The target was the FxLYD domain-containing protein of Lentilactobacillus parafarraginis.

Target sequence: MKTIRFKQTKNDYGYKTYSANVKNTTDFSFKSFSVNVKLLNANKTVIDTQPIFINDWDKGQTNRFEFTTNKRFSNYNIVKDLVD

Starting minibinder sequence: EEIIKKIFHINAMYFYDKNKDTYEIRANVIIIIKFKGGEIKAFRLRLRVSSKKPLSRKERLRLLKEAIKKAKEKDPELSILDVDEIAERIVEAL

Computed backbone of the complex, before any changes:
């Protein structure tokens, strides 16, 4: 999994949305694709896990990956969950 | 207590699970409500729906409404949430 770089795109009363535009550079089109974003504090402890669900991600297509949280985090890891 | 604003963050997926031989809906929903008096309340729903058969749009809607109703039964703080509104928004995200 390539590193996805999220940027904060919204703040709704402390609930911040983090977004990235990710191109499908694989040879496959996916009906369903999901990852888990593990949010880490300064001690590298996982403090939350946020799923990202992507529908109909065709080869070469760019889709928006995003999640929303009110938790303060220092870093994140992205783990592939489901591919169809 | 009068609601002056609702914000929905919906992330949802419909897929076939080969290991279970089931069709699944998973939804992660955050709802932020601002009240006239300035109070802010936020609600999180993580919903799962399973079926042995493929689901039409109407069936997805029906099953999602059922799942939201069950979540509301378990948590009185969710009483303010509109079942039909949430289910429709999830189906639109699928």
């Amino acid at each position: 999994m390539k590193t996805i770089r999220f940027k904060q795109t919204k703040n709704d009363y402390g609930y911040k949305t983090y977004s990235a535009n990710v191109k499908n550079t694989t040879d496959f089109s996916f009906k369903s694709f999901s990852v888990n974003v593990k949010l880490l504090n300064a001690n590298k402890t996982v403090i939350d896990t946020q799923p990202i669900f992507i529908n109909d991600w065709d080869k070469g297509q760019t889709n928006r990956f995003e999640f929303t949280t009110n938790k303060r985090f220092s870093n994140y890891n992205i783990v592939k969950d489901l591919v169809d | 207590e009068e609601i002056i604003k609702k914000i929905f963050h919906i992330n949802a997926m419909y897929f076939y699970d080969k290991n279970k031989d089931t069709y699944e809906i998973r939804a992660n929903v955050i709802i932020i409500i601002k009240f006239k008096g300035g109070e802010i309340k936020a609600f999180r729903l993580r919903l799962r729906v399973s079926s042995k058969k493929p689901l039409s749009r109407k069936e997805r809607l029906r099953l999602l409404k059922e799942a939201i109703k069950k979540a509301k039964e378990k948590d009185p703080e969710l009483s303010i949430l509109d079942v039909d509104e949430i289910a429709e928004r999830i189906v639109e995200a699928l």

Every structure and outcome here was computed, and none was checked by experiment.

The first mutant was I7V, on the binder's first strand, where isoleucine lay against the target's D12 and Y13. The modeled complex suggested that binding was essentially unchanged, so the starting design remained the baseline. Valine still touched D12 but fell short of Y13, a contact that seemed dispensable from this position.

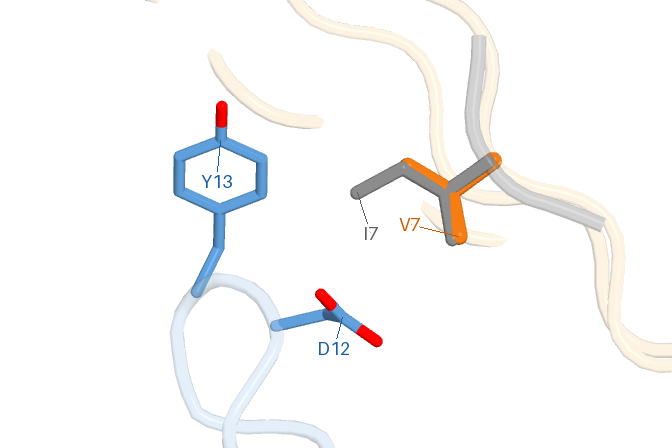
I7V is shown beside target D12 and Y13, with the old side chain in gray, the new one in orange and the target's residues in blue. In every panel, a dashed line is a polar contact in that particular model; the discussion ignores those that don't recur across predictions.

Along the same strand, M13Y replaced a methionine that nestled among the target's S32, S34, F53 and L82. Binding was expected to fall, and methionine stayed. Of those partners, tyrosine kept only F53. Binder N11 and A12 also lost their hydrogen bonds to the target, although binder R46 gained a salt bridge with target D48. The rigid ring probably fitted poorly and displaced its neighbors.

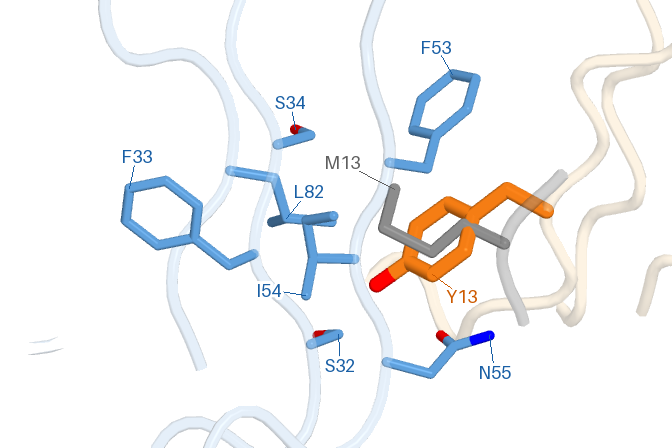
M13Y is shown with target residues including S32, S34, F53 and L82.

H9Y changed a histidine that hydrogen-bonded to target D12 and rested on target T68. This mutant kept its predicted affinity and was not adopted. Tyrosine preserved both interactions and also leaned on D12, while the backbone of binder A93 lost its hydrogen bond to target N55. One polar ring apparently stood in for another.

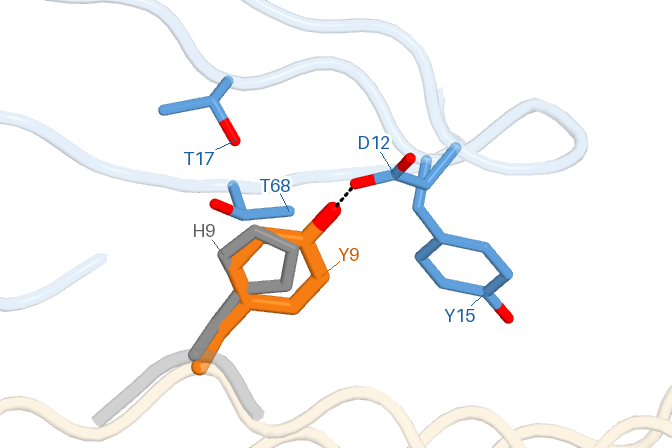
H9Y is shown with target D12, Y15, T17 and T68.

On the binder's second strand, R26W replaced an arginine lying against target F53. The model suggested no real change in binding, and the baseline stood. Tryptophan also lay against F53, perhaps offering the same kind of surface as arginine's flat end. Nearby contacts shifted: binder F15 reached target S32, while binder Y14 lost its backbone hydrogen bond to that serine.

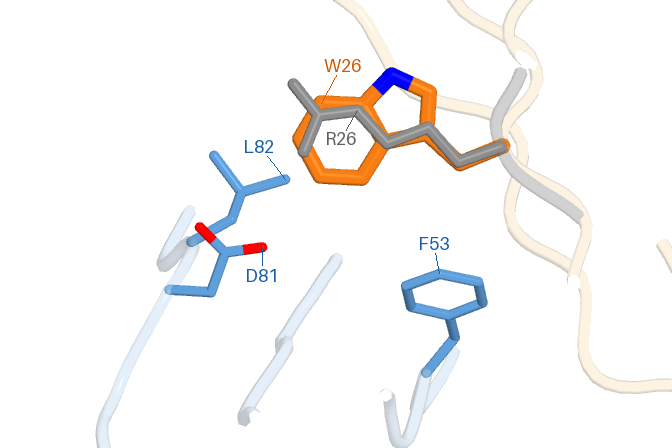
R26W is shown with target F53, D81 and L82.

Further along that strand, K34F replaced a lysine that touched target Y13. Binding was predicted to weaken, and the substitution was dropped. Phenylalanine still met Y13, but binder I7 no longer did, and binder A93 lost its bond to target N55. The bulky ring may have disturbed how the binder's side chains shared the tyrosine.

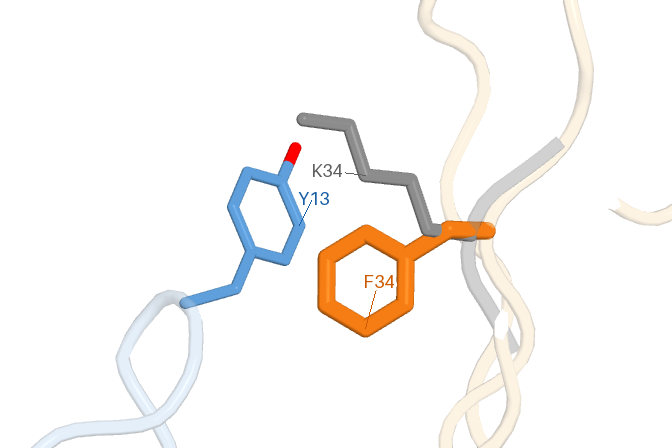
K34F is shown beside target Y13.

K34V put a small, branched side chain in place of the same lysine beside target Y13. This mutant retained its computed affinity, and lysine stayed. Valine touched Y13 without displacing binder I7, and binder I32 reached target D12. The bond from binder A93 vanished here too, so its loss was unlikely to explain the phenylalanine result.

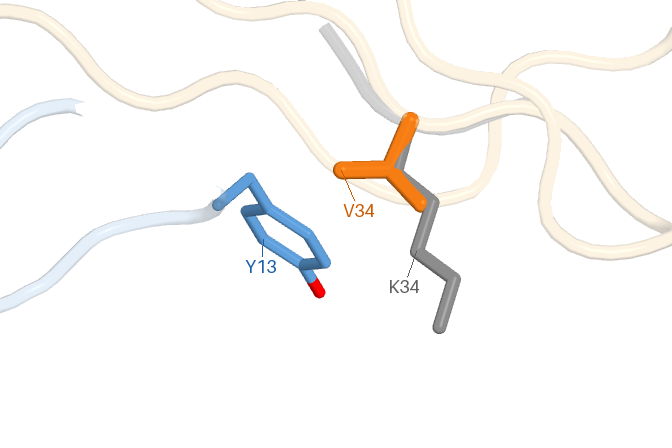
K34V is shown beside target Y13.

On the binder's third strand, I40F changed an isoleucine that also rested on target Y13. The modeled complex indicated about the same binding, leaving the baseline in place. Phenylalanine maintained the contact, with binder I32 again reaching target D12 and binder A93 releasing target N55. There seemed to be room for a ring here, but no reward for it.

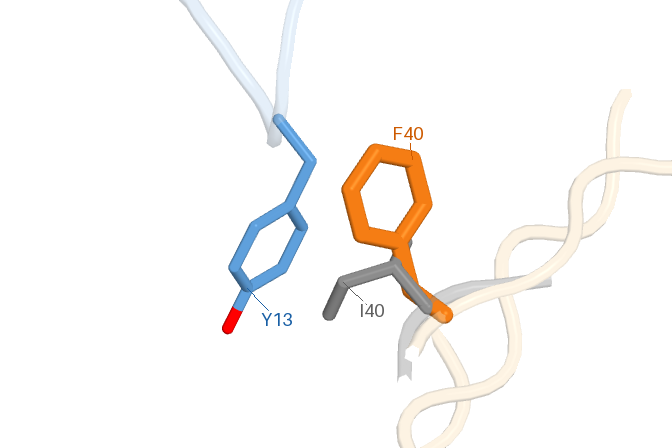
I40F is shown beside target Y13.

Back on the first strand, F15R replaced a phenylalanine that leaned on target L82. Binding was expected to rise, and this mutant became the baseline. Arginine kept the L82 contact and added a salt bridge with target D84, while binder R26 also reached L82. Arginine's long stem can cover a nonpolar neighbor while its tip pairs with an acid. That combination probably outweighed the loss of backbone hydrogen bonds from binder Y14 to target S32 and from binder A93 to target N55.

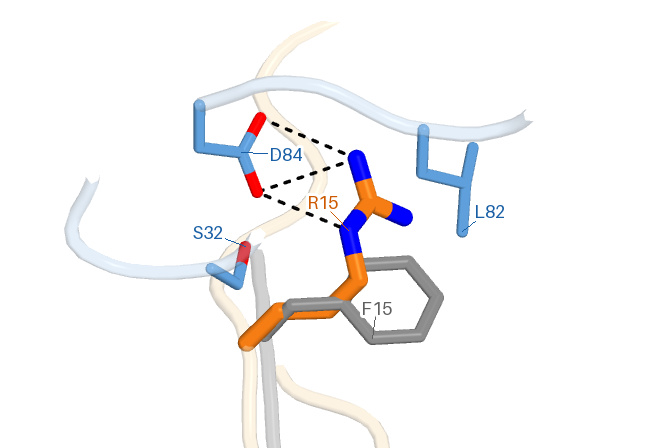
F15R is shown with target S32, L82 and D84.

In that new baseline, R26K changed an arginine that touched target F53 and L82 and formed a salt bridge with target D81. The mutant kept its predicted affinity and was not carried forward. Lysine retained only the F53 contact, which suggested that the other interactions from this position added little.

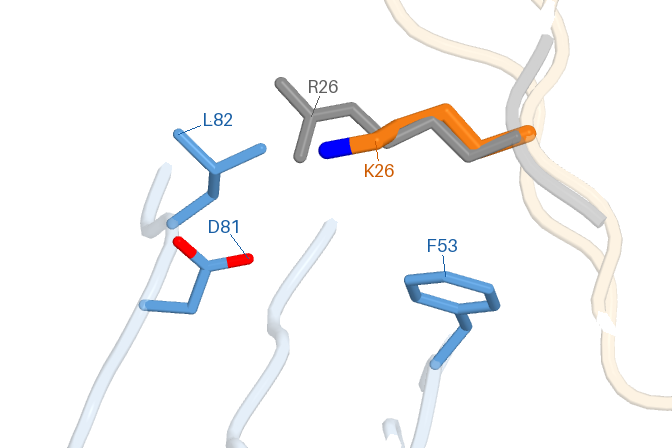
R26K is shown with target F53, D81 and L82.

I32K, on the second strand, replaced an isoleucine seated against target Y15. The model suggested far looser binding, and isoleucine stayed. The binder could no longer be placed reliably on the target, so there were no new contacts to interpret. One plausible cause was the cost of burying a charge where a nonpolar side chain had covered the ring.

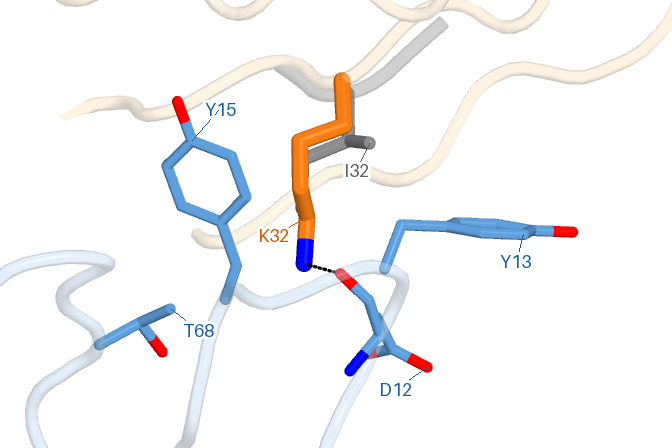
I32K is shown with target D12, Y13, Y15 and T68.

I40V shortened the third-strand isoleucine that lay against target Y13. Binding was expected to hold, and the baseline did not move. Valine still reached the tyrosine. Taken with the phenylalanine mutant, this suggested that binder position 40 accepted nonpolar side chains of quite different sizes.

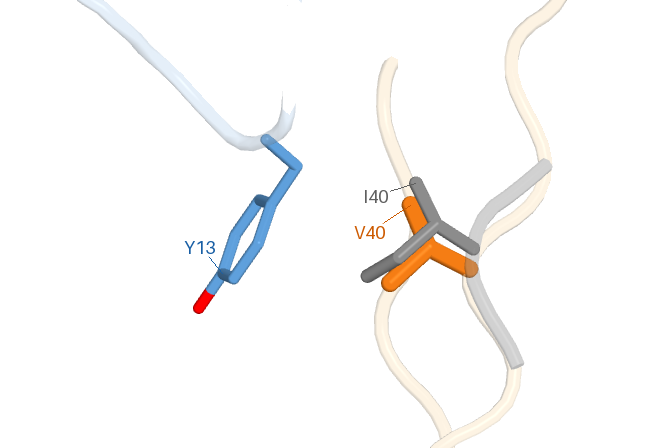
I40V is shown beside target Y13.

N11W replaced a first-strand asparagine that touched target I52 and F53 and hydrogen-bonded to the F53 backbone. The mutant's computed affinity stayed about level, and it was set aside. Tryptophan found different partners, hydrogen-bonding to target E66 and lying against E66 and F67. The new interactions may have roughly repaid the lost ones.

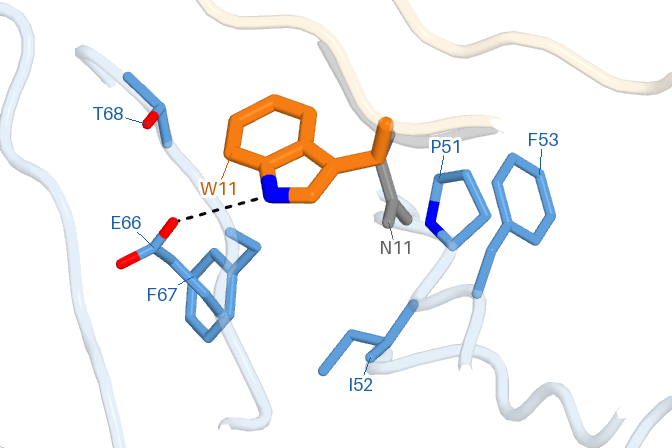
N11W is shown with target residues including I52, F53, E66 and F67.

M13E put an acid in place of the methionine that, in this baseline, touched target S32, S34 and F53. The modeled complex pointed to weaker binding, so methionine was kept. Glutamate hydrogen-bonded to S32 and still met F53, and binder R26 gained a hydrogen bond to target S34. Those polar bonds apparently could not make up for methionine's flexible, nonpolar fit.

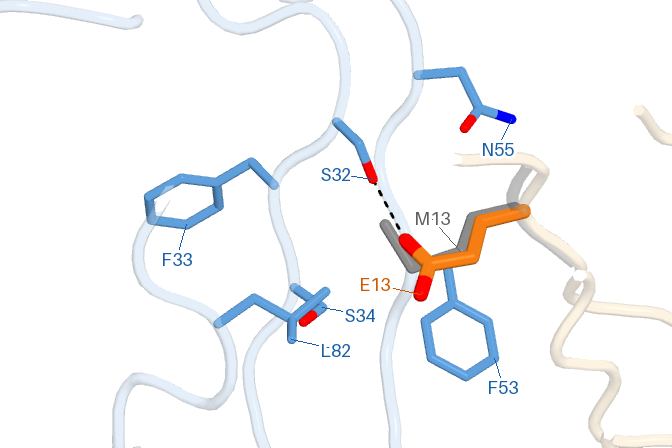
M13E is shown with target residues including S32, S34, F53 and L82.

Next door, A12L enlarged an alanine whose backbone hydrogen-bonded to target N55. Binding was predicted to fall, and alanine stayed. The backbone bond survived, and binder M13 even gained a contact with target F33, so the contacts did not explain the decline.

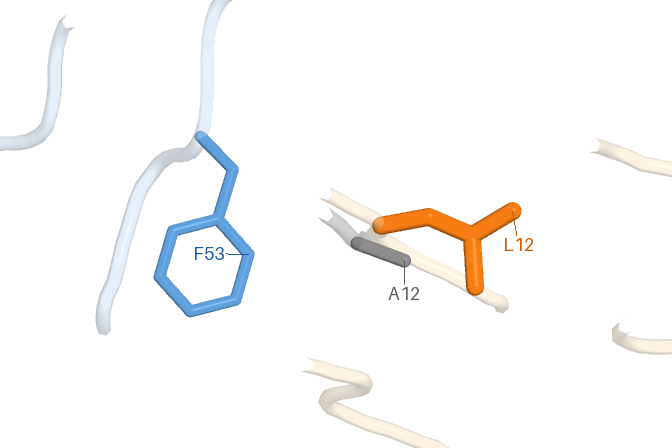
A12L is shown beside target F53.

H9G removed the histidine side chain that bonded to target D12 and touched target T68. The mutant held its predicted affinity and was not adopted. Glycine made no lasting contact with the target. Binder R44 traded a salt bridge with target D48 for a hydrogen bond to the T68 backbone, and binder R26 left target L82. Either the histidine contributed little or the rearrangement compensated.

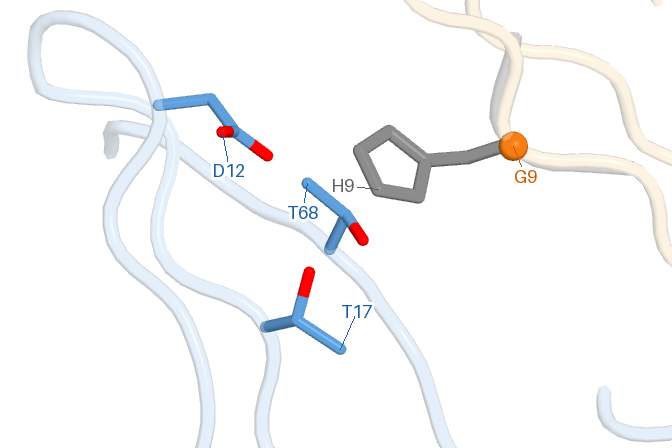
H9G is shown with target D12, T17 and T68.

On the third strand, A42I enlarged an alanine that sat against target Y15. The model suggested looser binding, and the substitution was discarded. Isoleucine touched the same tyrosine and nothing else changed, so the contacts gave no clear cause. The space over that ring may have been too tight for a branched side chain.

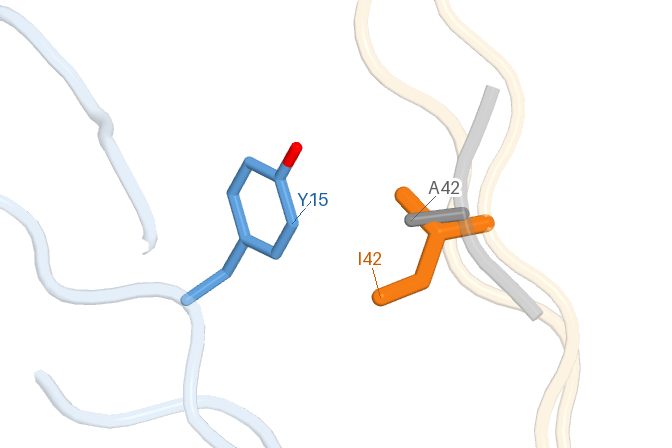
A42I is shown beside target Y15.

N11S shortened the asparagine that lay against target I52 and F53 and bonded to the F53 backbone. Binding was expected to rise, and the substitution joined F15R in the baseline. Serine kept the hydrogen bond while giving up the packing, so added contacts could not account for the gain. Perhaps a smaller side chain made the same bond with less strain.

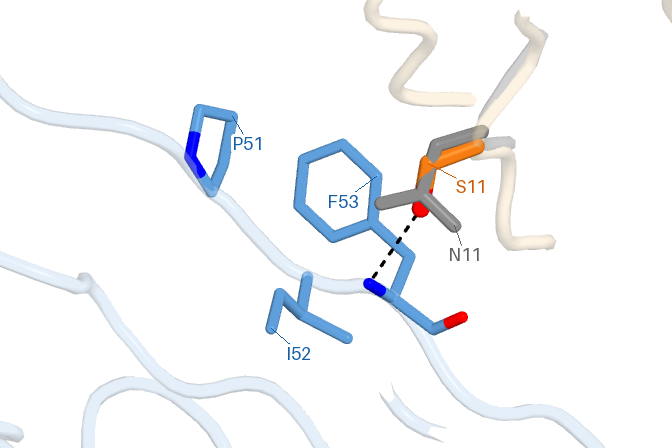
N11S is shown with target P51, I52 and F53.

I30T put a polar side chain in place of a second-strand isoleucine resting on target T68. The mutant matched the new baseline in predicted affinity, and isoleucine stayed. Threonine only grazed T68, while binder R46 gained a contact with target P51. Close packing at binder position 30 therefore seemed optional.

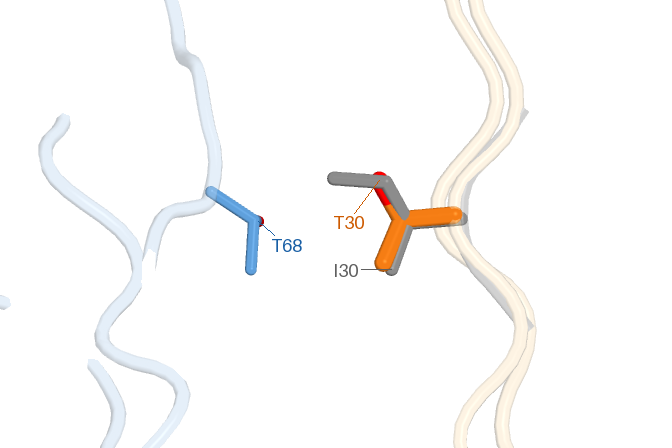
I30T is shown beside target T68.

Y14T replaced a first-strand tyrosine whose backbone now hydrogen-bonded to target N55. The modeled complex suggested essentially unchanged binding, and tyrosine stayed. Threonine made the same bond, presumably because a main-chain interaction had no need of the ring.

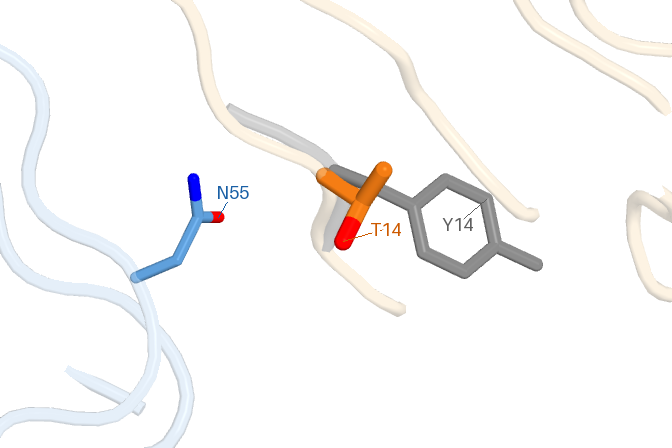
Y14T is shown beside target N55.

The best design overall was N11S/F15R, which had a confidently modeled interface and was predicted to bind better than the starting design.

Final sequence: EEIIKKIFHISAMYRYDKNKDTYEIRANVIIIIKFKGGEIKAFRLRLRVSSKKPLSRKERLRLLKEAIKKAKEKDPELSILDVDEIAERIVEAL

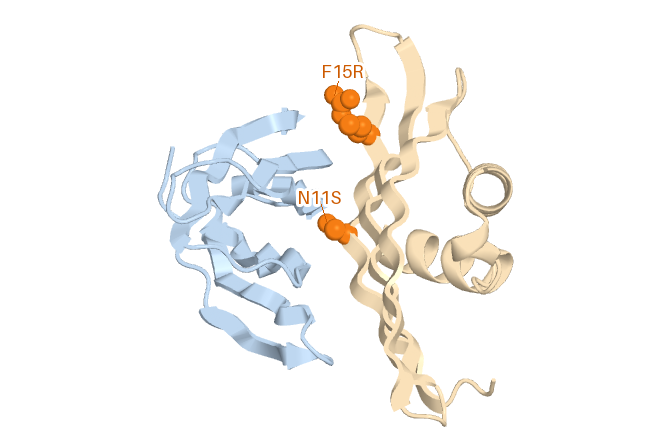
The whole final complex is shown with the target in pale blue, the binder in pale orange and the side chains of N11S/F15R as orange spheres.

So what did this target want from a binder? The predictions favored a first strand that hydrogen-bonded to target F53 and N55, with a small, polar serine at binder position 11 and the backbone of positions 12 and 14 supplying those bonds. They favored alanine over leucine at position 12, and flexible, nonpolar methionine at 13, against target S34, F53 and L82. At binder position 15 they favored arginine, which could both cover target L82 and pair with target D84.

Around target Y15, the predictions favored nonpolar isoleucine at binder position 32 and small alanine at 42. They were more permissive at binder positions 7, 9, 14, 26, 30 and 40, where no substitution tried made much difference. What they argued against was a ring or an acid at binder position 13, added bulk at 12 or 42, phenylalanine at 34 and, most strongly, a charged lysine at 32.